The starting design is a 124-residue nanobody that sits against a largely hydrophobic, helical patch of its target, an SCP-2 sterol transfer family protein from Marinomonas spartinae. All structures and binding outcomes described here are predicted, and none is measured.

Target sequence: MSEVKAVFDAMLGRFDADEADDMSAVFQFDMDEGEHYHLSIEDGKCALAEGEHDDPTVTLEMDLQTLKDVMSGELDGMAAFMQGKIRADGDVMLATKLTQIFPH

Starting nanobody: QVQLQESGGGLVQAGGSLRLSCATSTHLSNILTMAWFRQAPGKEREFVAVLLISLGSTDYANSVKNRFTISRDNAKNTVYLQMNSLKPEDTAVYYCAAVPLASLGRLNEDSINWGQGTQVTVSS

Co-folded model of the target and the binder:
């Protein structure tokens, strides 16, 4: 299992269905390491899949260390963006909720 | 484009306080994120504080946590940085930054609007 996959598996395990109530969204993660994953949320459930989704709600590009730091709370997500560590395309307001949906 | 004007910088002794202001050219409701960054001579620009306007949530760099507070006044379209217990290592040019709501759909470095900066000097 890749180090990238392991991080997404851990993230999935932290999914908070109450925070994602009524949410319908696909978070596409295009990792600089070359692996890509998406988290699909529907009806209080979250599924992880490898690859590129056909119609993601938001696409996030970053390296694995940045993902770890943001999801652990060591690095603020908007700060990471403003430092050039994350590029975001799509529904940015939804992306700001990631640490609520996948709490540390 | 959102125009940003910082003010409130200056010279202060260690242990002192300053409040920086960042006046915006638009209603704050048109802004996704306001943030403060700083740059000391010979160093990269570093994050200080962020405010998500719609949610009201804030976050801070570890080096300033519990000493600095970001806040806003919607009536004045102004965001503040209250800096307490200042240390010589806080000496820097402080920049206000904004990400407008109009940037929704694609975020990149061009989405960030920067102020001109205000100098803060903390003497020992």
């Amino acid at each position: 299992m890749s180090e990238v996959k392991a991080v997404f598996d851990a993230m999935l395990g932290r999914f908070d269905a109450d925070e994602a109530d009524d949410m319908s969204a696909v978070f596409q993660f295009d990792m600089d390491e070359g692996e890509h994953y998406h988290l699909s949320i529907e009806d209080g459930k979250c599924a992880l899949a490898e690859g590129e989704h056909d119609d993601p709600t938001v696409t996030l590009e970053m390296d694995l260390q940045t993902l770890k730091d943001v999801m652990s709370g060591e690095l603020d997500g908007m700060a990471a963006f403003m430092q050039g560590k994350i590029r975001a395309d799509g529904d940015v307001m939804l992306a700001t909720k990631l640490t609520q949906i996948f709490p540390h | 484009q959102v125009q940003l004007q910082e003010s409130g910088g200056g010279l202060v002794q260690a242990g002192g306080s300053l409040r920086l202001s960042c006046a915006t050219s638009t209603h704050l409701s048109n802004i996704l994120t306001m943030a403060w960054f700083r740059q000391a001579p010979g160093k990269e620009r570093e994050f200080v504080a962020v405010l998500l306007i719609s949610l009201g949530s804030t976050d801070y760099a570890n080096s300033v946590k519990n000493r600095f507070t970001i806040s806003r006044d919607n009536a004045k379209n102004t965001v503040y940085l209250q800096m307490n217990s200042l240390k010589p290592e806080d000496t820097a040019v402080y920049y206000c930054a904004a990400v407008p709501l109009a940037s929704l759909g694609r975020l990149n470095e061009d989405s960030i609007n920067w102020g001109q900066g205000t100098q803060v000097t903390v003497s020992s």

Numbering runs sequentially along each chain, not by an antibody scheme. The binder's Leu32 and Leu52 rest on target Met78, while its Thr33, Phe37, Val99 and Ile112 gather around target Met82. From CDR3, the third binding loop, Leu104 reaches target Met93 and Leu107 lies against target Phe81 and Val92. Each round makes replacements in the template, the best design so far.

Round 1 puts tyrosine in place of Leu107 and valine in place of Ile112, both in CDR3, and predicted binding is much stronger. Tyr107 keeps the contacts with target Phe81 and Val92 and adds a backbone-to-backbone hydrogen bond with Ala88. The shorter Val112 leaves target Phe81 but stays on Met82. Binder Leu104 releases target Met93, while binder Val99 meets Phe81, Glu109 meets Gly84, and Arg106 forms a salt bridge with target Glu61. The loop appears to reseat itself, though this round cannot divide the credit. Both replacements enter the template.

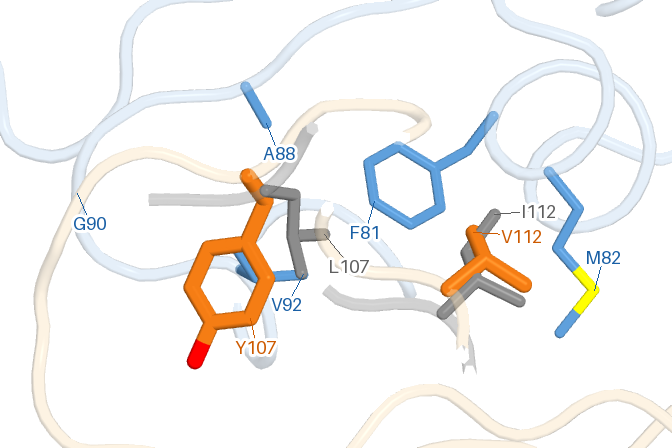
Tyrosine in place of Leu107 and valine in place of Ile112, with old side chains gray, new ones orange, and target Phe81, Met82, Ala88, Gly90 and Val92 blue. In every panel, a dashed line is a polar contact in that particular model; the text goes by what most predictions agree on, which may be fewer bonds.

With serine in place of Tyr107, the round 2 design is predicted to bind more weakly. The small, polar serine keeps none of the tyrosine's contacts, and the salt bridge to target Glu61 disappears. Binder Leu104 and Asn108 take over target Val92 and Phe81 respectively, apparently without making up for the ring.

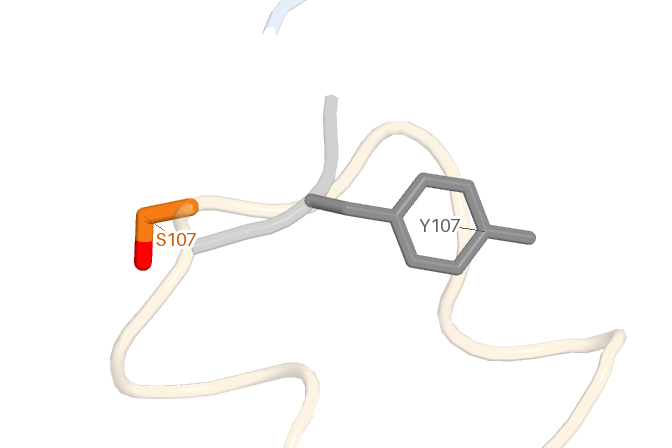
Serine in place of Tyr107, with the old binder overlaid on the new pose.

Round 3 tries leucine in place of Ser54 and asparagine in place of Leu55, in CDR2, and is predicted to impair binding. Leu54 settles against target Met93, which serine only grazes, while Asn55 gives up a faint contact with target Thr96. These small changes do not readily explain the decline.

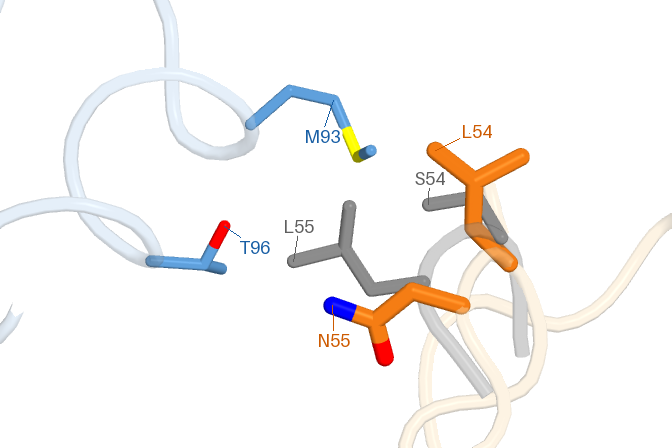
Leucine in place of Ser54 and asparagine in place of Leu55, beside target Met93 and Thr96.

In round 4, phenylalanine in place of Gly105 and aspartate in place of Tyr107 are predicted to be severely damaging. Neither new CDR3 residue holds a steady contact. The backbone hydrogen bonds to target Gly90 and Ala88 go, along with the ring's packing and the salt bridge. Glycine may allow a backbone shape that phenylalanine resists, and a carboxylate suits a hydrophobic patch poorly, but the two effects cannot be separated.

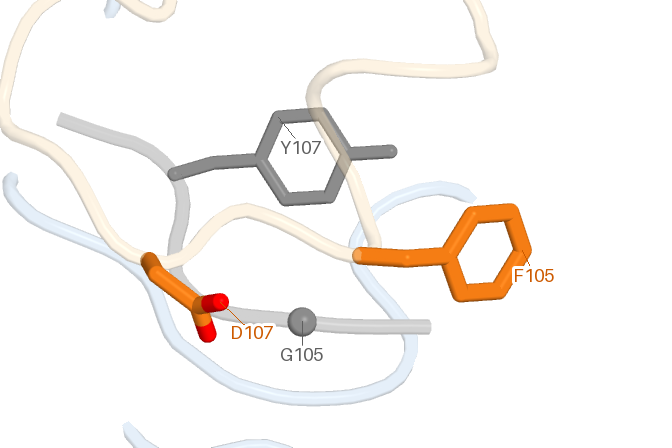
Phenylalanine in place of Gly105 and aspartate in place of Tyr107, with the old binder overlaid on the new pose.

Aspartate in place of Ser103, in round 5, is predicted to be tolerated, with little change in binding. Neither residue engages the target steadily, so this CDR3 position probably leaves the new charge in solvent. The replacement is not carried forward.

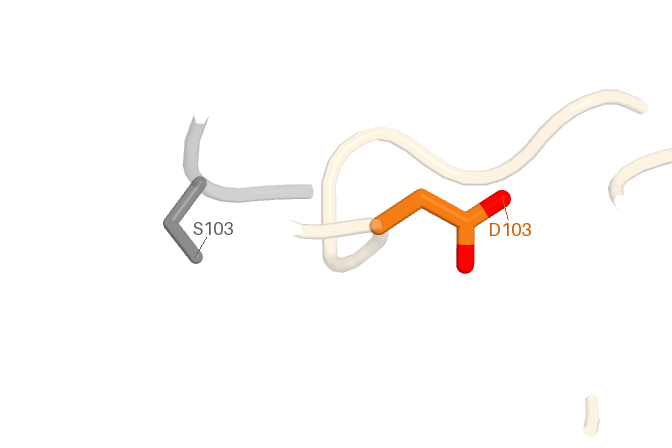
Aspartate in place of Ser103, with the old binder superimposed on the new pose.

Round 6 combines aspartate in place of Ala35, in CDR1, with asparagine in place of Ser111, in CDR3. Predicted binding is far weaker. In the template, Ala35 lies against target Met82 and Ser111 brushes target Phe81, but the variant cannot be placed reliably enough to read its contacts. A charge forced against the methionine is a plausible cause, though a contribution from Asn111 cannot be excluded.

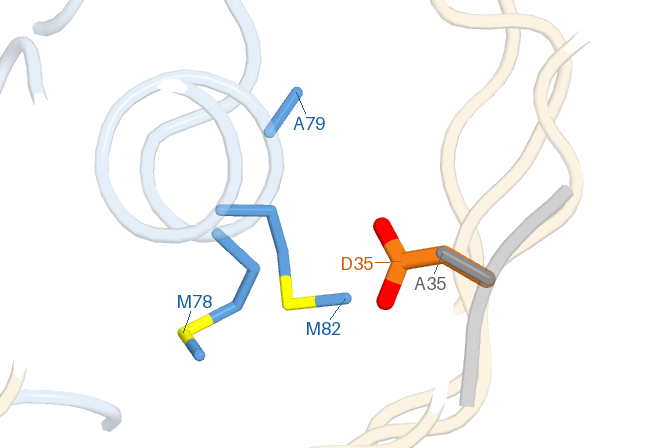
Aspartate in place of Ala35, with target Met78, Ala79 and Met82.

Round 7 puts serine in place of Thr33, in CDR1, and the design is predicted to bind more tightly. Threonine touches target Met78 and Met82, whereas serine, a methyl group smaller, touches only Met78. Around it, binder Leu32 and Val50 gain contact with Met78, and framework Phe37 with target Ala79. Removing the methyl may let these neighbours settle closer. Ser33 joins the template.

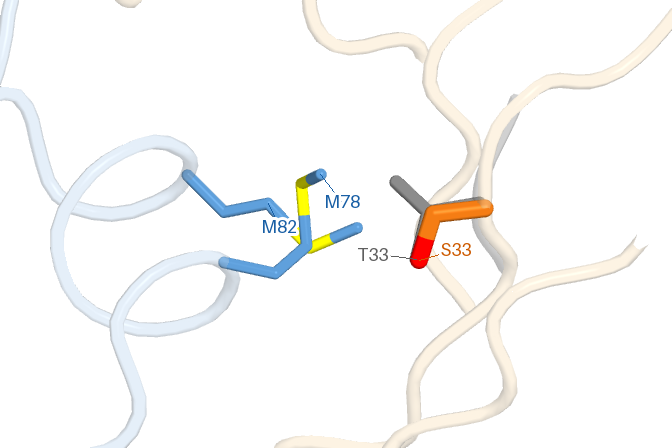
Serine in place of Thr33, beside target Met78 and Met82.

Leucine in place of Tyr107, in round 8, is predicted to impair binding greatly. Leucine holds target Val92 but loses Phe81 and Ala88, including the backbone hydrogen bond. The salt bridge also breaks, although binder Val112 now reaches Phe81. Because this reverses just one replacement from round 1, it suggests that tyrosine supplies much of that gain.

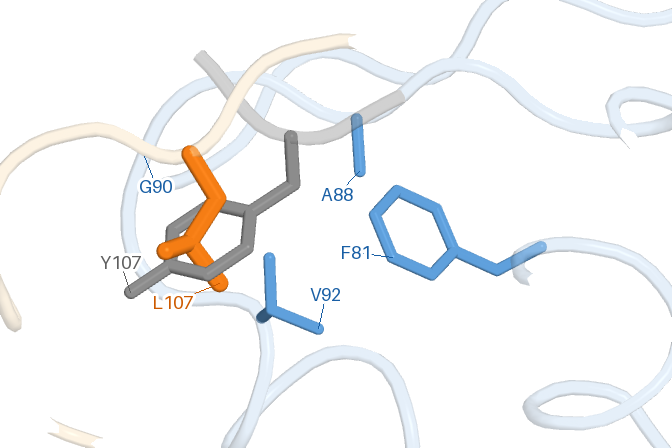
Leucine in place of Tyr107, with target Phe81, Ala88, Gly90 and Val92.

In round 9, with leucine in place of Val99 near the base of CDR3, predicted binding is weaker. The longer side chain keeps target Phe81 but trades Met82 for Met78, and binder Leu32 loses target Val92. The extra bulk seems to disturb a close fit.

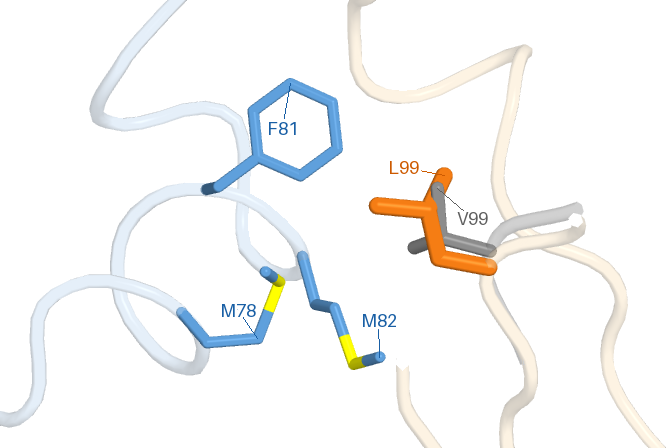
Leucine in place of Val99, among target Met78, Phe81 and Met82.

Round 10 pairs arginine in place of Leu104 with leucine in place of Tyr107, and the design is predicted to bind more weakly. Arg104 keeps target Gly90, leaves Asp91 and hydrogen-bonds to the backbone of Pro56. Leu107 retains target Phe81, Val92 and the backbone bond to Ala88, but no longer packs against that alanine. The decline is smaller than with leucine alone, so the arginine may compensate in part.

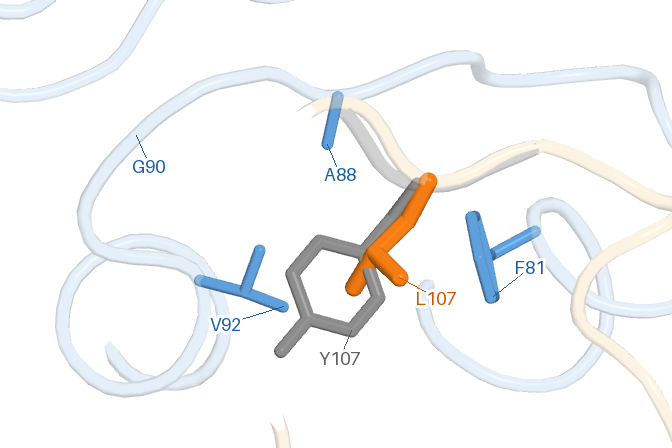
Leucine in place of Tyr107 in the paired variant, with target Phe81, Ala88, Gly90 and Val92.

Methionine in place of Tyr107, in round 11, is predicted to be damaging. This flexible hydrophobic chain preserves the backbone hydrogen bond and covers target Phe81 and Val92. It lacks the ring's packing against Ala88, however, and binder Leu32 slips off Val92. Hydrophobicity alone appears insufficient here.

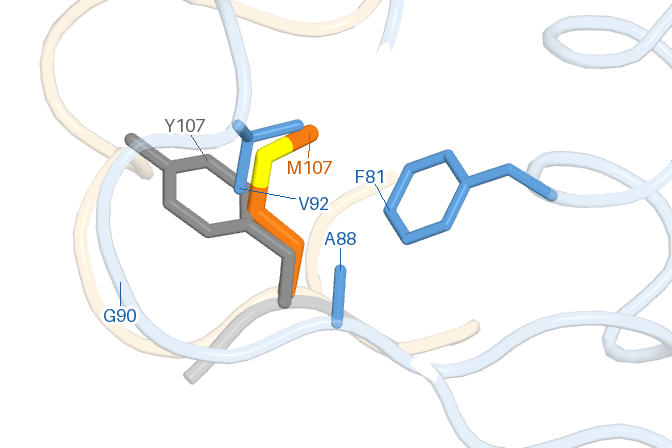
Methionine in place of Tyr107, beside target Phe81, Ala88, Gly90 and Val92.

Round 12 tests asparagine in place of Tyr107, and predicted binding is weaker. Like serine, asparagine finds no lasting contact, and the loop also loses its hydrogen bond to target Gly90 and its salt bridge to Glu61. Binder Leu104 and Asn108 again move onto the vacated surface, suggesting that tyrosine helps position its neighbours.

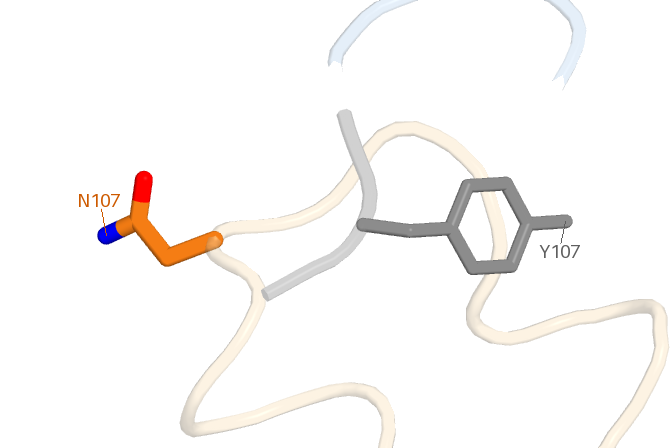
Asparagine in place of Tyr107, with the old binder overlaid on the new pose.

In round 13, isoleucine in place of Ser33 and valine in place of Tyr107 give a design predicted to bind far more weakly. Ile33 adds target Met82 to its contact with Met78, but binder Leu32 loses Met78 and Phe37 loses Ala79, undoing gains from round 7. Val107 keeps only target Val92 and the backbone bond to Ala88. Crowding at one position and underfilling at the other may both contribute.

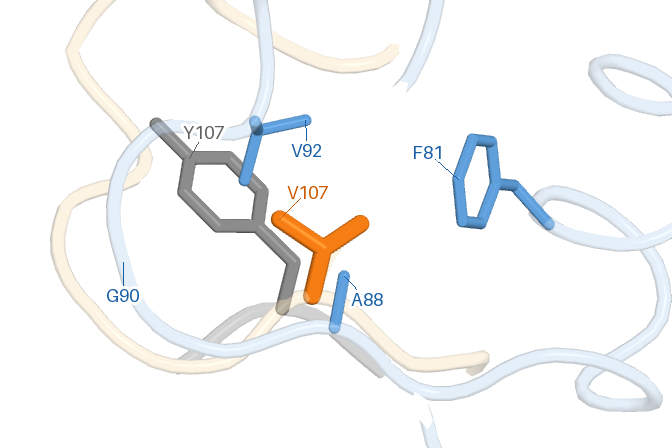
Valine in place of Tyr107, with target Phe81, Ala88, Gly90 and Val92.

Round 14 reverses a CDR3 charge with aspartate in place of Arg106, which is predicted to impair binding. Arginine pairs with target Glu61, despite lying near the positive Arg87. Aspartate forfeits that salt bridge and, although it gains a backbone hydrogen bond to target Asp89, brings its own negative charge close to that acid. The site seems to prefer a positive partner.

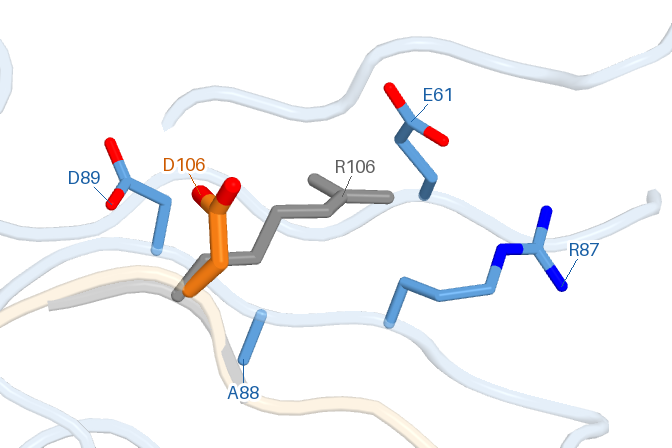
Aspartate in place of Arg106, near target Glu61, Arg87, Ala88 and Asp89.

With tryptophan in place of Tyr107 in round 15, predicted binding is weaker. The larger ring reproduces the tyrosine's contacts with target Phe81, Ala88 and Val92, backbone bond included. Only binder Leu32's contact with Val92 is lost. The indole may fit less neatly, but the contacts explain little of the difference.

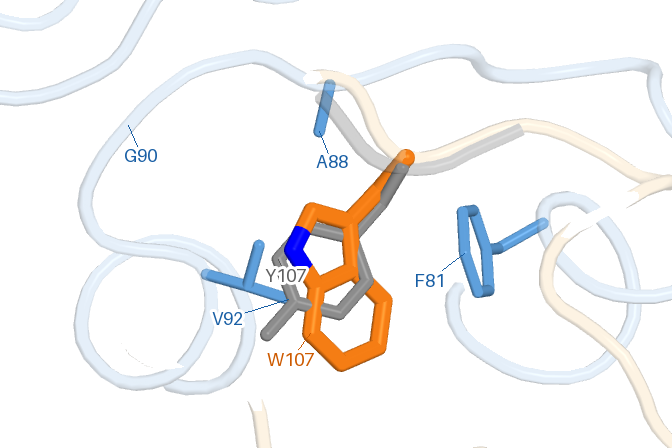
Tryptophan in place of Tyr107, with target Phe81, Ala88, Gly90 and Val92.

Glycine in place of Ser111, in round 16, is predicted to be damaging. Serine only skims target Phe81, and glycine makes no steady contact, yet the losses spread further. Binder Gly105 loses its hydrogen bond, Arg106 its salt bridge, and Leu32 its contact with target Val92. Glycine's flexibility may loosen CDR3 as a whole.

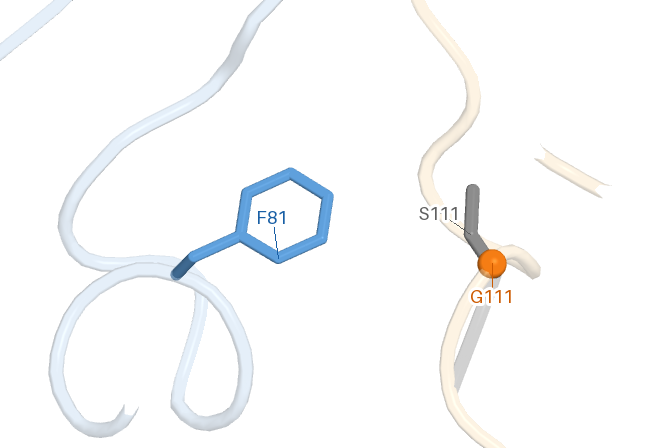
Glycine in place of Ser111, beside target Phe81.

Round 17 puts asparagine in place of Leu55 on its own, and predicted binding is essentially unchanged. Glancing contacts with target Thr96 and Gln100 vanish, as does binder Leu52's contact with Met78. This points to Leu54 as the likelier liability in round 3, although the templates differ at position 33. The replacement is not kept.

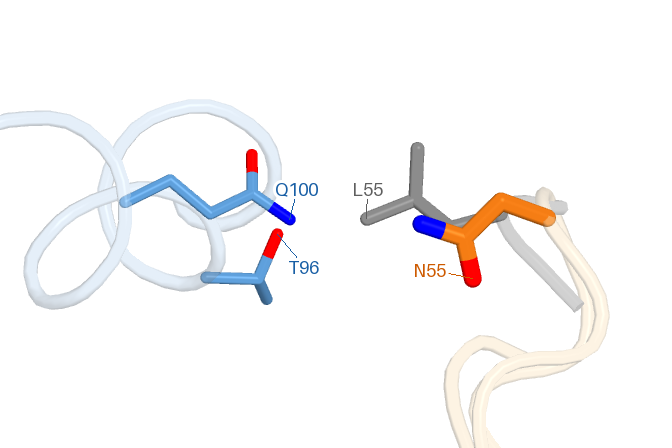
Asparagine in place of Leu55, near target Thr96 and Gln100.

The best design overall is the template from round 7, with serine in place of Thr33, tyrosine in place of Leu107 and valine in place of Ile112. It is predicted to bind much more tightly than the starting nanobody, and its interface is modelled with confidence.

Final nanobody: QVQLQESGGGLVQAGGSLRLSCATSTHLSNILSMAWFRQAPGKEREFVAVLLISLGSTDYANSVKNRFTISRDNAKNTVYLQMNSLKPEDTAVYYCAAVPLASLGRYNEDSVNWGQGTQVTVSS

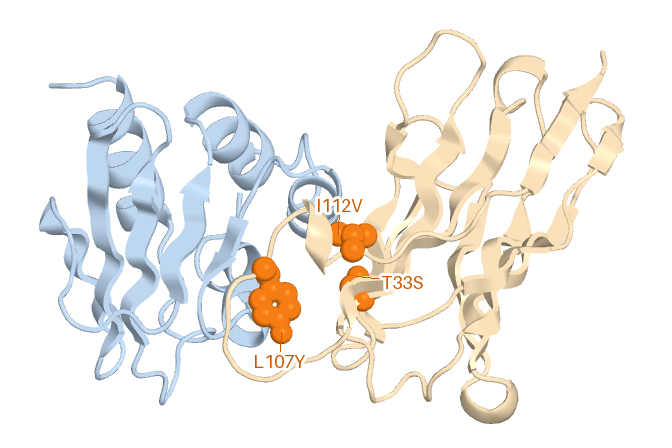
The whole final complex, with the target pale blue, the binder pale orange, and side chains that differ from the start as orange spheres.

Against this target, the predictions favor a close hydrophobic fit around the helix bearing Met78, Phe81 and Met82. Binder Leu32, Ala35, Val50, Leu52, Val99 and Val112 supply it, helped by framework Phe37 and Phe47. Modest size suits this core, where serine fares better than threonine at position 33 and valine better than leucine at 99.

Along the adjoining target strand and loop, the predictions favor a CDR3 with tyrosine at 107, spanning target Phe81, Ala88 and Val92 while its backbone bonds to Ala88. Smaller polar residues, leucine, methionine and even tryptophan all fall short. Beside it, binder Gly105 provides a backbone bond to target Gly90, Arg106 answers the charge of target Glu61, and Ser111 probably steadies the loop. Peripheral binder positions 55 and 103 accept the polar replacements tried, without predicted gain. The changes to avoid are any loss of Tyr107, extra bulk at 33 or 99, a negative charge at 106, glycine at 111 and, less certainly, a charge at 35 or leucine at 54.